Side-chain changes in a minibinder for a bacterial GNAT family acetyltransferase

An arginine stands out from one helix of the target, a bacterial GNAT family acetyltransferase, just a turn beyond a glycine that leaves the helix surface bare. The binder, a helical protein of 84 residues, lies across this spot. All structures and changes in binding described here are predictions, and none has been measured.

Target sequence: MDYFLTTPRLGLRAFADTETDLDLVVELDSDPEVMRYLTGGRPQTRAEVRAGSFERMVRAYPTGGFWATHLRDTGEFIGWHCLRPMGDSPGDLGYRLRRSAWGKGYAIEGALALIEKGFGDLGLSRITANTMYVNDRSRSVMERAGLGYVRTYFEEFEDPIPGTELGEVEYELTREDWLAARAGKAGEAAEGSASR

Starting binder sequence: MSDEDREEARARFERSVKELVKLMKAGDLEEFAAAYKEAFDDLERILSDDEEGAREFDRFEEELFDQLAEANPDLARIYFGGAQ

Predicted structure:
């Protein structure tokens, strides 16, 4: 399989405009637990996935986009990561994984790789991520990926789901802070090597 | 890419955005998907095959996403990204 980006355990590839790849996203979005903080748990139908998101997901962007995420050792599709670079705007980081893939560090592993790509190769100035205030799992991934809390805000949803009353959260990482963190890590590694 | 190509891409995009926003507000998902595909296939034909064209494409998509999110925040939450 031709991967756009690899990590120790993951391969990220472009989605193909095929019924097979559509099936993968439909299966992902059919799980009520996966959809908990998006629809309140209502599964998405094939028609909804095709019409709502899949046409956008299959577009190839040299500057970013949506990436089908696979385990490298088995080839198993486990969900997707995204980084939406927006010309001169901040990149928007996202992820959605199968429930069977939760709790294994895959979301943060893919997120860290996309952050590296965004700041290192794409020249983004900021990366942001957003989720519901109550989505503690996603907030934990953001924090461990190095993003800092910015604000809680409220959108007016026509059909709000449980937890909406506590708002949405925005997190961010600036390129400056990312570079500073890398310089600190490089200094620690060099000191450790020198002591050996 | 020429200034004329950029002006043409913008003019086509502006027309497509009005239709896409209307369809998103109405929740007409099948018609939205078809109109979305046509609009972005048109942009790909106009924009250059290099990094400059790809960045212009991304800027158009960002602008569209912002307008769609304003038109229907509920559907935008599901379909246009998010960290879950």
């Amino acid at each position: 399989m031709d991967y756009f980006l690899t990590t120790p355990r993951l391969g990220l590839r472009a989605f193909a405009d095929t019924e097979t790849d559509l099936d993968l996203v439909v299966e992902l979005d059919s799980d009520p637990e996966v959809m908990r903080y998006l629809t309140g748990g209502r599964p998405q139908t094939r028609a909804e996935v095709r019409a709502g998101s899949f046409e956008r997901m299959v577009r190839a962007y040299p500057t970013g986009g949506f990436w089908a995420t696979h385990l490298r050792d088995t080839g198993e599709f486990i969900g997707w990561h995204c980084l939406r670079p927006m010309g001169d705007s901040p990149g928007d980081l996202g992820y959605r994984l199968r429930r069977s893939a939760w709790g294994k560090g895959y979301a943060i592993e893919g997120a860290l790789a996309l952050i590296e790509k965004g700041f290192g190769d794409l020249g983004l100035s900021r990366i942001t991520a957003n989720t519901m205030y109550v989505n503690d799992r996603s907030r934990s991934v953001m924090e461990r990926a190095g993003l800092g809390y910015v604000r809680t805000y409220f959108e007016e949803f026509e059909d709000p789901i449980p937890g909406t009353e506590l708002g949405e959260v925005e997190y961010e990482l600036t390129r400056e802070d990312w570079l500073a963190a890398r310089a600190g890590k490089a200094g620690e590694a060099a000191e450790g090597s020198a002591s050996r | 890419m020429s200034d004329e190509d950029r002006e043409e891409a913008r003019a086509r995009f502006e027309r497509s955005v009005k239709e896409l926003v209307k369809l998103m507000k109405a929740g007409d998902l099948e018609e939205f998907a078809a109109a979305y595909k046509e609009a972005f296939d048109d942009l790909e034909r106009i924009l250059s095959d290099d990094e400059e064209g790809a960045r212009e494409f991304d800027r158009f998509e960002e602008e569209l996403f912002d307008q769609l999110a304003e038109a229907n925040p509920d559907l935008a939450r599901i379909y246009f990204g998010g960290a879950q």

At the start, the binder's second helix lies along the target helix carrying Gly52 and Arg56. Its third helix meets the loops around target Tyr61 and Met86, its fourth reaches target Leu38 and Phe157, and its tail makes backbone hydrogen bonds with the strand at target Tyr95. Each mutant of the binder is compared with the working design, the best found up to that point.

The predicted effect of E62H and R77Q on binding is strongly unfavorable. Binder Glu62, in the third helix, hydrogen bonds to target Ser89. Arg77, in the fourth, lies against target Leu38, Met132 and Phe157 and forms a salt bridge with Glu168. Glutamine lacks the charge for that bridge, but the mutant cannot be placed reliably, so its contacts are unknown.

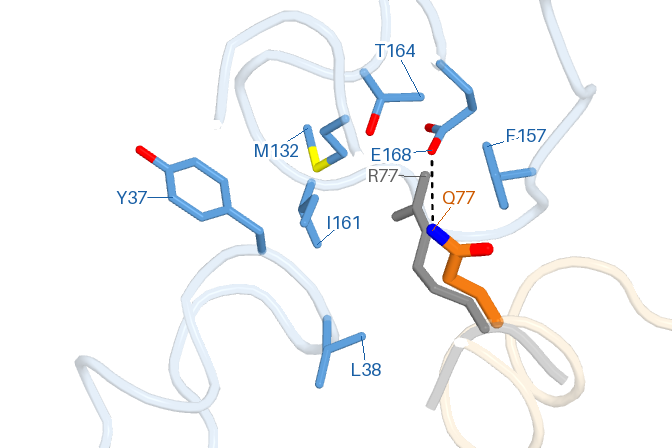
R77Q near target Leu38, Phe157 and Glu168, with the old side chain gray, the new one orange and target residues blue. The close-ups each come from a single predicted structure, whose polar contacts are dashed; only those that persist from model to model count as bonds in the text.

If R77V and Y79E are introduced, the predicted verdict is severe impairment, again without a dependable model of the complex. Valine has neither the reach nor the charge of binder Arg77. Glutamate replaces the fourth-helix ring that covers target Gly52 and Ser53, and may be costly to bury there.

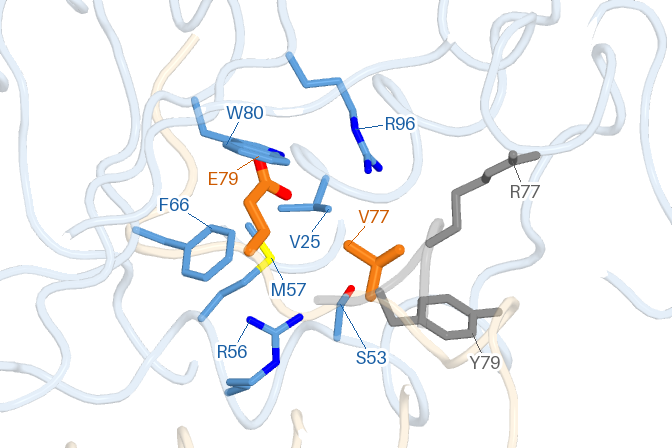
R77V and Y79E overlaid on the earlier pose, with target Ser53, Arg56 and Trp80.

K37H, R55S, E61Q and D74L together are computed to be unfavorable for binding. In the working design, binder Lys37 touches target Glu55, binder Arg55 touches target Thr63, and binder Glu61 hydrogen bonds to target Tyr61. Binder Asp74 hydrogen bonds to the target backbone at Glu158 and Asp159, which a leucine side chain cannot do. The mutant's placement is uncertain, and no single mutation can be blamed.

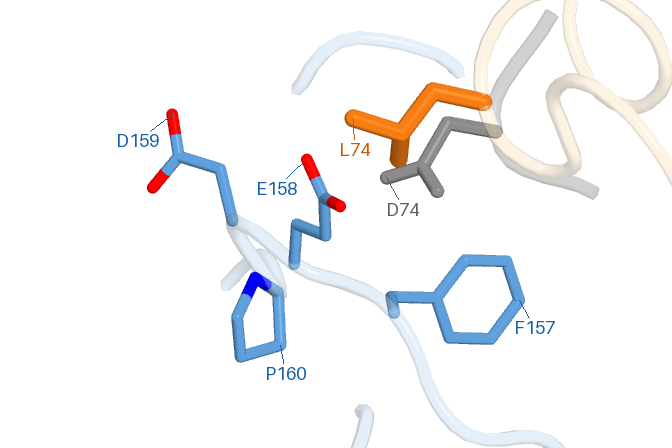
D74L beside target Phe157, Glu158 and Asp159.

For L29N with R77T, the expected effect on binding is very unfavorable. Asparagine makes a polar site of the second-helix leucine resting on target Glu48, and threonine cannot bridge to target Glu168. No reliable complex emerges. Loss of binder Arg77 is a common thread among the largest setbacks so far, although it never occurs alone.

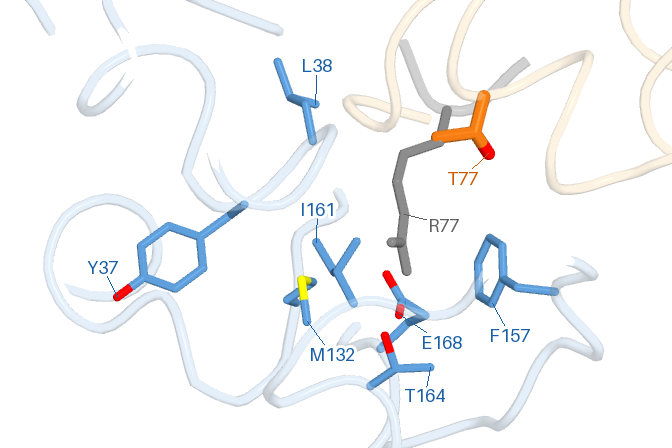
R77T overlaid on the earlier pose, near target Leu38, Phe157 and Glu168.

With F40Y and L75F, the predicted verdict is improvement. Binder Phe40, in the second helix, only grazes target Arg59, whereas tyrosine rests against it and hydrogen bonds to its backbone. In the fourth helix, Leu75 has no lasting contact, but phenylalanine reaches target Gly52, where the absence of a side chain plausibly makes room for a ring. Both mutations enter the working design.

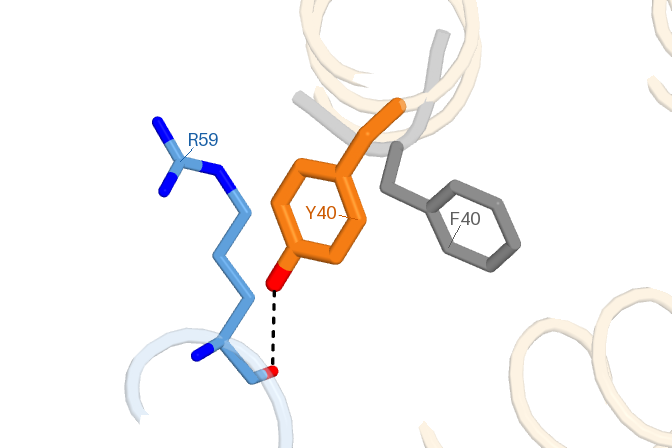
F40Y beside target Arg59.

F75Q and Y79N come out as strongly unfavorable for predicted binding. They remove both binder rings covering target Gly52, and Tyr79 also contacts target Ser53 and hydrogen bonds to Gln44. The mutant finds no convincing position, perhaps because small amides cover this flat patch poorly.

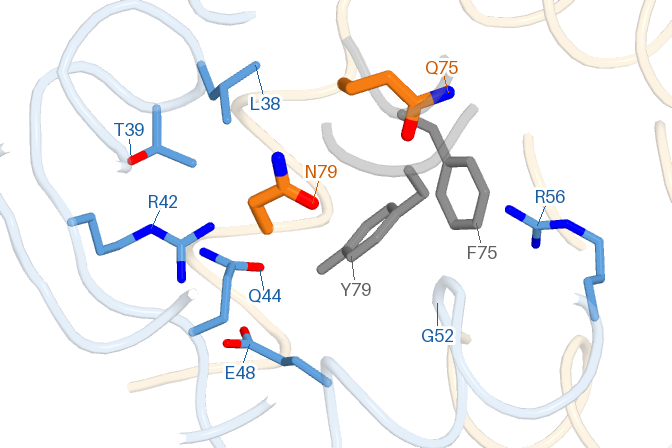
Y79N and F75Q overlaid on the earlier pose, near target Gln44, Gly52 and Arg56.

The computed effect of D41E and D58F on binding is roughly null. Either acid at binder position 41 merely brushes target Arg59. In the third helix, Phe58 gives up the aspartate's hydrogen bond to target Thr63 and settles against Tyr61, Pro62, Pro85 and Met86. Nonpolar contact may offset the lost bond, but neither mutation is kept.

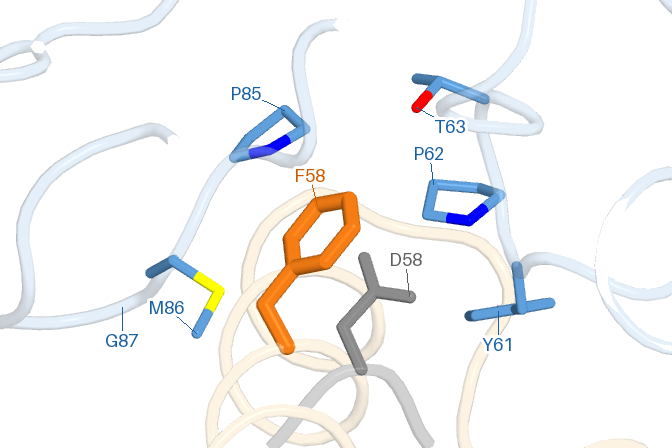
D58F among target Tyr61, Pro62, Pro85 and Met86.

If E30H, Y40N, A54P and A83Q are introduced, binding is predicted to suffer badly. Binder Glu30 and Ala54 hardly touch the target, though proline could disrupt the third helix. Asparagine removes the ring beside target Arg59, and glutamine enlarges a tail residue that sits against target Tyr95. Without a trustworthy complex, these possible causes cannot be separated.

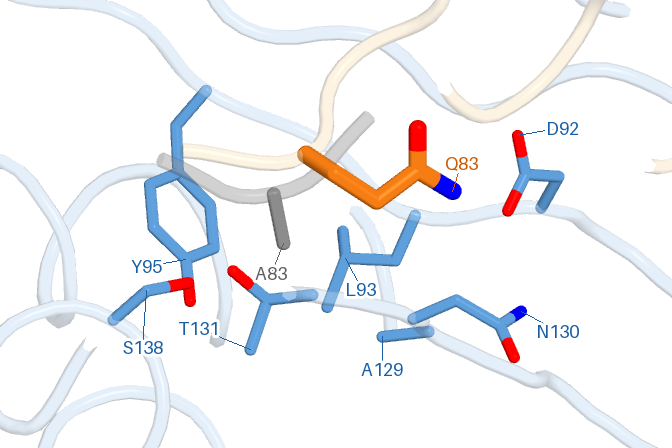
A83Q near target Tyr95, Thr131 and Ser138.

Y36L and Y79R are neutral, or nearly so, for predicted binding. In the binder's second helix, Tyr36 lies on target Arg56, while leucine touches Glu55 instead. Binder Arg79 still covers target Gly52 and Ser53, presumably with its long aliphatic stem, but loses the hydrogen bonds to Gln44 and Arg56. Binder Leu29 and Phe32 gain contact with target Ala51, which may compensate. The working design is unchanged.

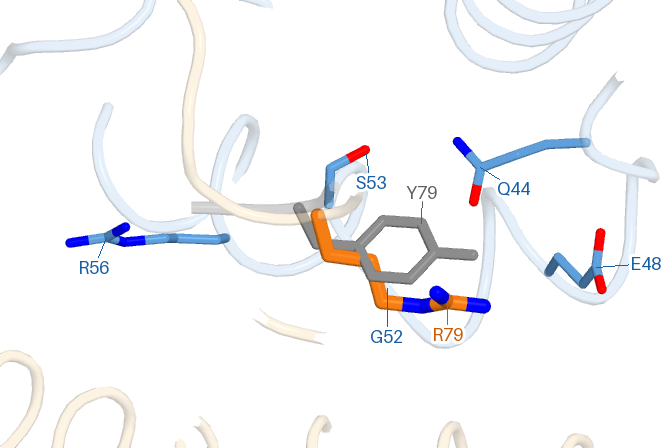
Y79R beside target Gly52, Ser53 and Arg56.

The predicted effect of Y36N and D58Y on binding is favorable. Binder Tyr58 trades the hydrogen bond to target Thr63 for contact with Tyr61 and Pro85. Asn36 leaves target Arg56 and only skims Glu55, while binder Leu29 and Phe32 meet target Ala51 and binder Lys37 pairs with target Asp17. A smaller residue at 36 may let the helices sit closer, as Leu36 also suggests. Both mutations are kept, although binder Tyr40 loses its hydrogen bond.

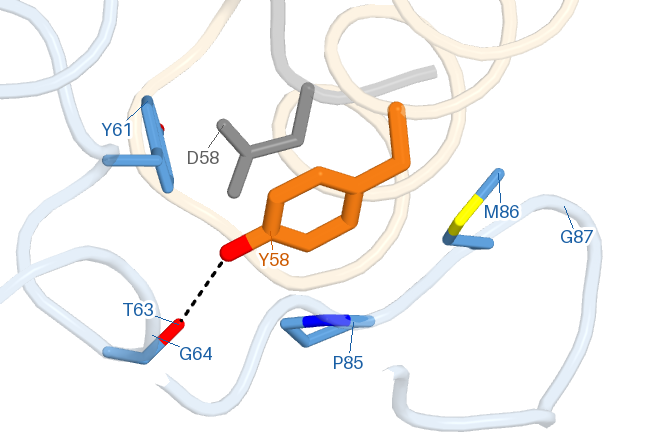
D58Y beside target Tyr61, Pro85 and Met86.

When F13A, E44D, D66R and I78A are introduced, the computed verdict is improvement. Binder positions 13 and 66 have no persistent target contact before or after. Asp44, in the second helix, keeps the salt bridge to target Arg59 and adds packing and a hydrogen bond with Tyr61. In the fourth helix, Ala78 gives up target Thr39, retains Gln44, and hydrogen bonds through its backbone to Arg96. Binder Asn36 now bonds to the backbone of target Ala51. Shorter side chains may allow a closer fit, but the credit belongs to the set, which is carried forward whole.

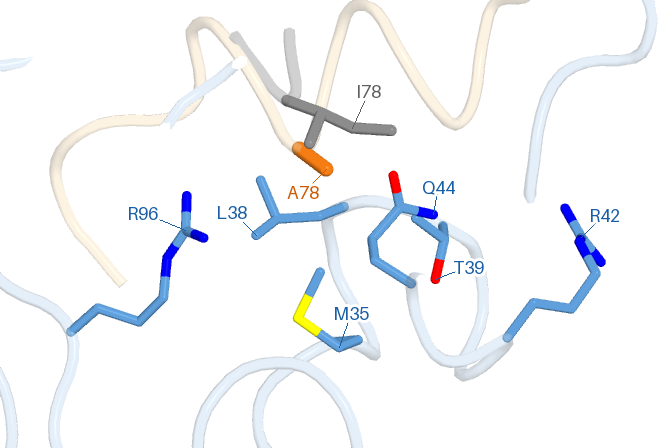
I78A near target Thr39, Gln44 and Arg96.

E61W and R77L are expected to be highly unfavorable for binding. Binder Glu61, in the third helix, now forms salt bridges with target Arg56 and Arg84, and binder Arg77 still pairs with target Glu168. Hydrophobic replacements can supply neither charge, which probably explains why no dependable complex forms in the model.

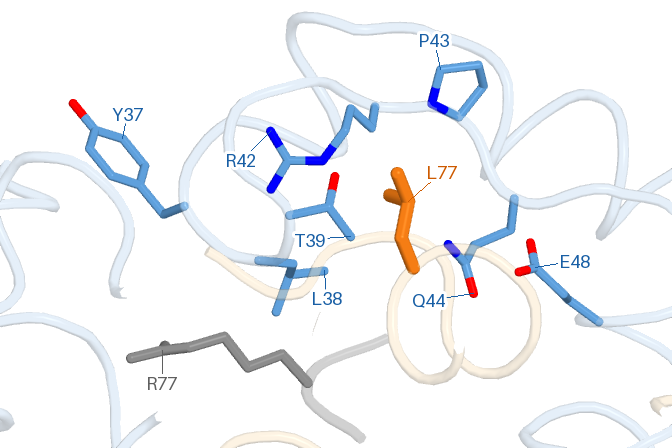
R77L overlaid on the earlier pose, near target Leu38, Thr39 and Arg42.

For Y58F with F75M, the predicted effect on binding is unfavorable. Binder Tyr58 at this stage hydrogen bonds to the backbone of target Arg84. Phenylalanine, lacking the hydroxyl, loses that bond while touching Tyr61, Gly64, Pro85 and Met86. Binder Phe75 spans target Glu48, Ala51 and Gly52, but methionine holds no steady contact. Either loss could account for the decline.

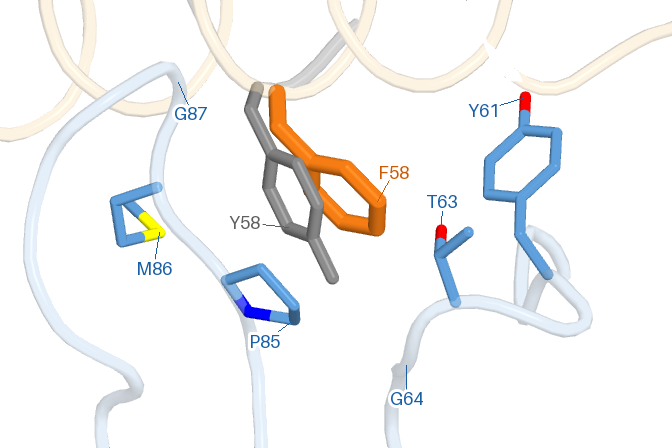
Y58F near target Tyr61, Pro85 and Met86, with the old binder overlaid on the new pose.

If Y58R and F80R are introduced, the modelled verdict for binding is impairment. Binder Arg58 loses the tyrosine's hold on target Met86 and the Arg84 backbone, making only glancing contacts. In the fourth helix, Arg80 gains a salt bridge to target Glu155 and a backbone hydrogen bond to Arg56, but gives up the ring's packing on Arg56. The new bonds apparently do not repay the loss of the rings.

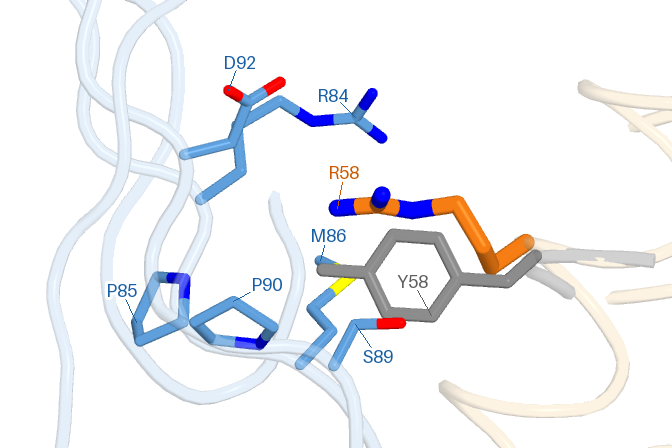
Y58R near target Arg84, Met86 and Ser89.

Y40F, F75M, Y79R and A83F are together strongly unfavorable for predicted binding. Binder Phe40 keeps target Arg59 but loses Glu55 and Arg56, and Met75 loses target Ala51. Binder Arg79 pairs with target Glu55, yet brings positive charge close to Arg56 and Arg59. In the tail, Phe83 reaches target Leu93, Val141 and Met142 but forfeits the backbone hydrogen bonds to Thr131 and Ser138. Since Arg79 was tolerated earlier, a displaced tail is a reasonable suspect, though an unproven one.

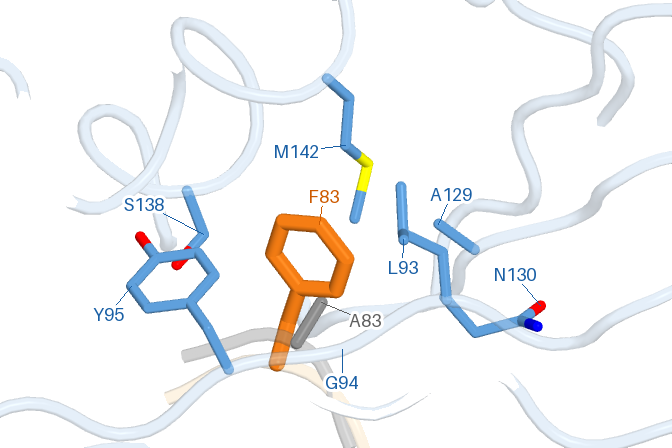
A83F among target Leu93, Tyr95, Ser138 and Met142.

The computed effect of A54W and F65W on binding is very unfavorable. Both lie in the binder's third helix. Ala54 scarcely meets target Met86 and Gly87, whereas tryptophan lies on Tyr61, Pro62 and Thr63. Position 65 leaves target Phe157 for Arg56, and binder Tyr58 leaves target Met86. The added bulk seems to push the helix out of place.

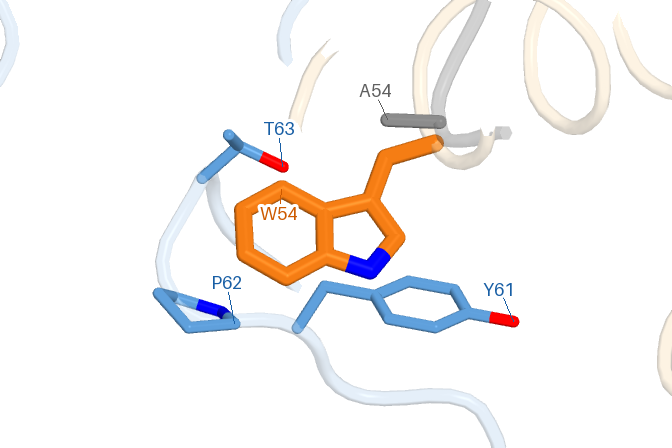
A54W beside target Tyr61, Pro62 and Thr63, with the old binder overlaid on the new pose.

With E61L and A78H, the predicted verdict is severe impairment. Binder Leu61 touches target Tyr61 but cannot pair with Arg56 or Arg84. His78 meets target Leu38 and Thr39, losing the alanine's contact with Gln44 and its backbone bond to Arg96. The missing acid is a plausible cause, consistent with the other mutants at 61, though the larger histidine may contribute.

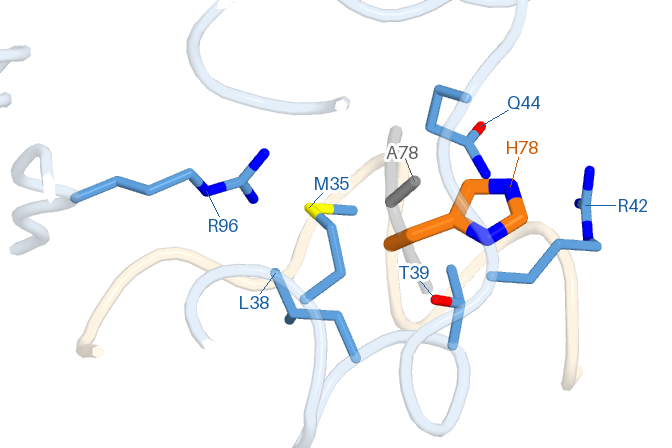
A78H near target Leu38, Thr39, Gln44 and Arg96.

L47I and F75L are predicted to be unfavorable for binding. At binder position 47, in a loop, either side chain rests on target Tyr61. Leu75 retains only target Glu48, leaving Ala51 and Gly52. The lost ring is the likelier cause, because the contact at 47 is preserved.

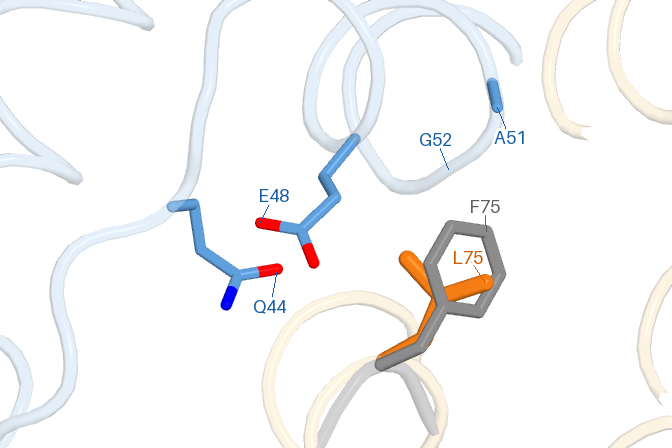
F75L near target Glu48, Ala51 and Gly52.

The best design overall carries F13A, Y36N, F40Y, E44D, D58Y, D66R, L75F and I78A. It is predicted to bind far better than the starting binder, with a confidently modelled interface.

Final binder sequence: MSDEDREEARARAERSVKELVKLMKAGDLEEFAAANKEAYDDLDRILSDDEEGAREFYRFEEELFRQLAEANPDFARAYFGGAQ

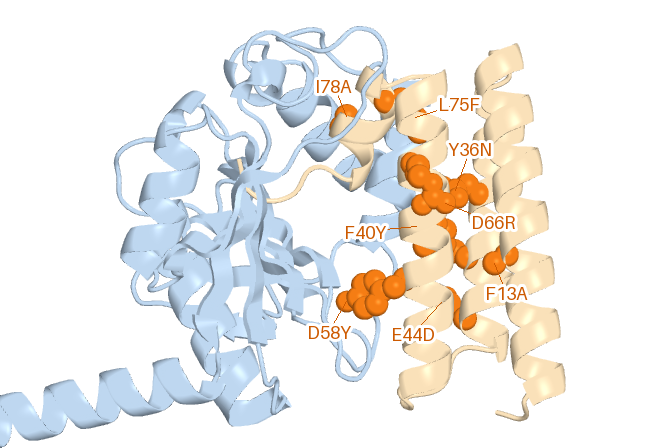
The final complex, with the target pale blue, the binder pale orange and side chains that differ from the start as orange spheres.

The predictions favor aromatic cover for the target helix: binder Phe75 and Tyr79 over Gly52, Phe80 against Arg56, and Tyr40 along Glu55, Arg56 and Arg59. A modest polar residue at binder position 36 fits beside target Ala51. Tyrosine is preferred at 58, where it can both rest on target Met86 and hydrogen bond to the Arg84 backbone.

They also favor matched charges. Binder Arg77 pairs with target Glu168 while lying on Leu38 and Phe157, binder Glu61 meets target Arg56 and Arg84, and binder Asp41 and Asp44 meet target Arg59. Alanine suits binder positions 78 and 83, where the backbone supplies the hydrogen bonds, and leaves the tail room to run along target Tyr95.

The changes to avoid, on these predictions, are neutralizing binder position 61 or 77, removing the ring at 75, placing a short polar residue at 79, and adding bulk at 54, 78 or 83. Every mutant combines several mutations, so these preferences are inferences, firmest where different replacements point the same way.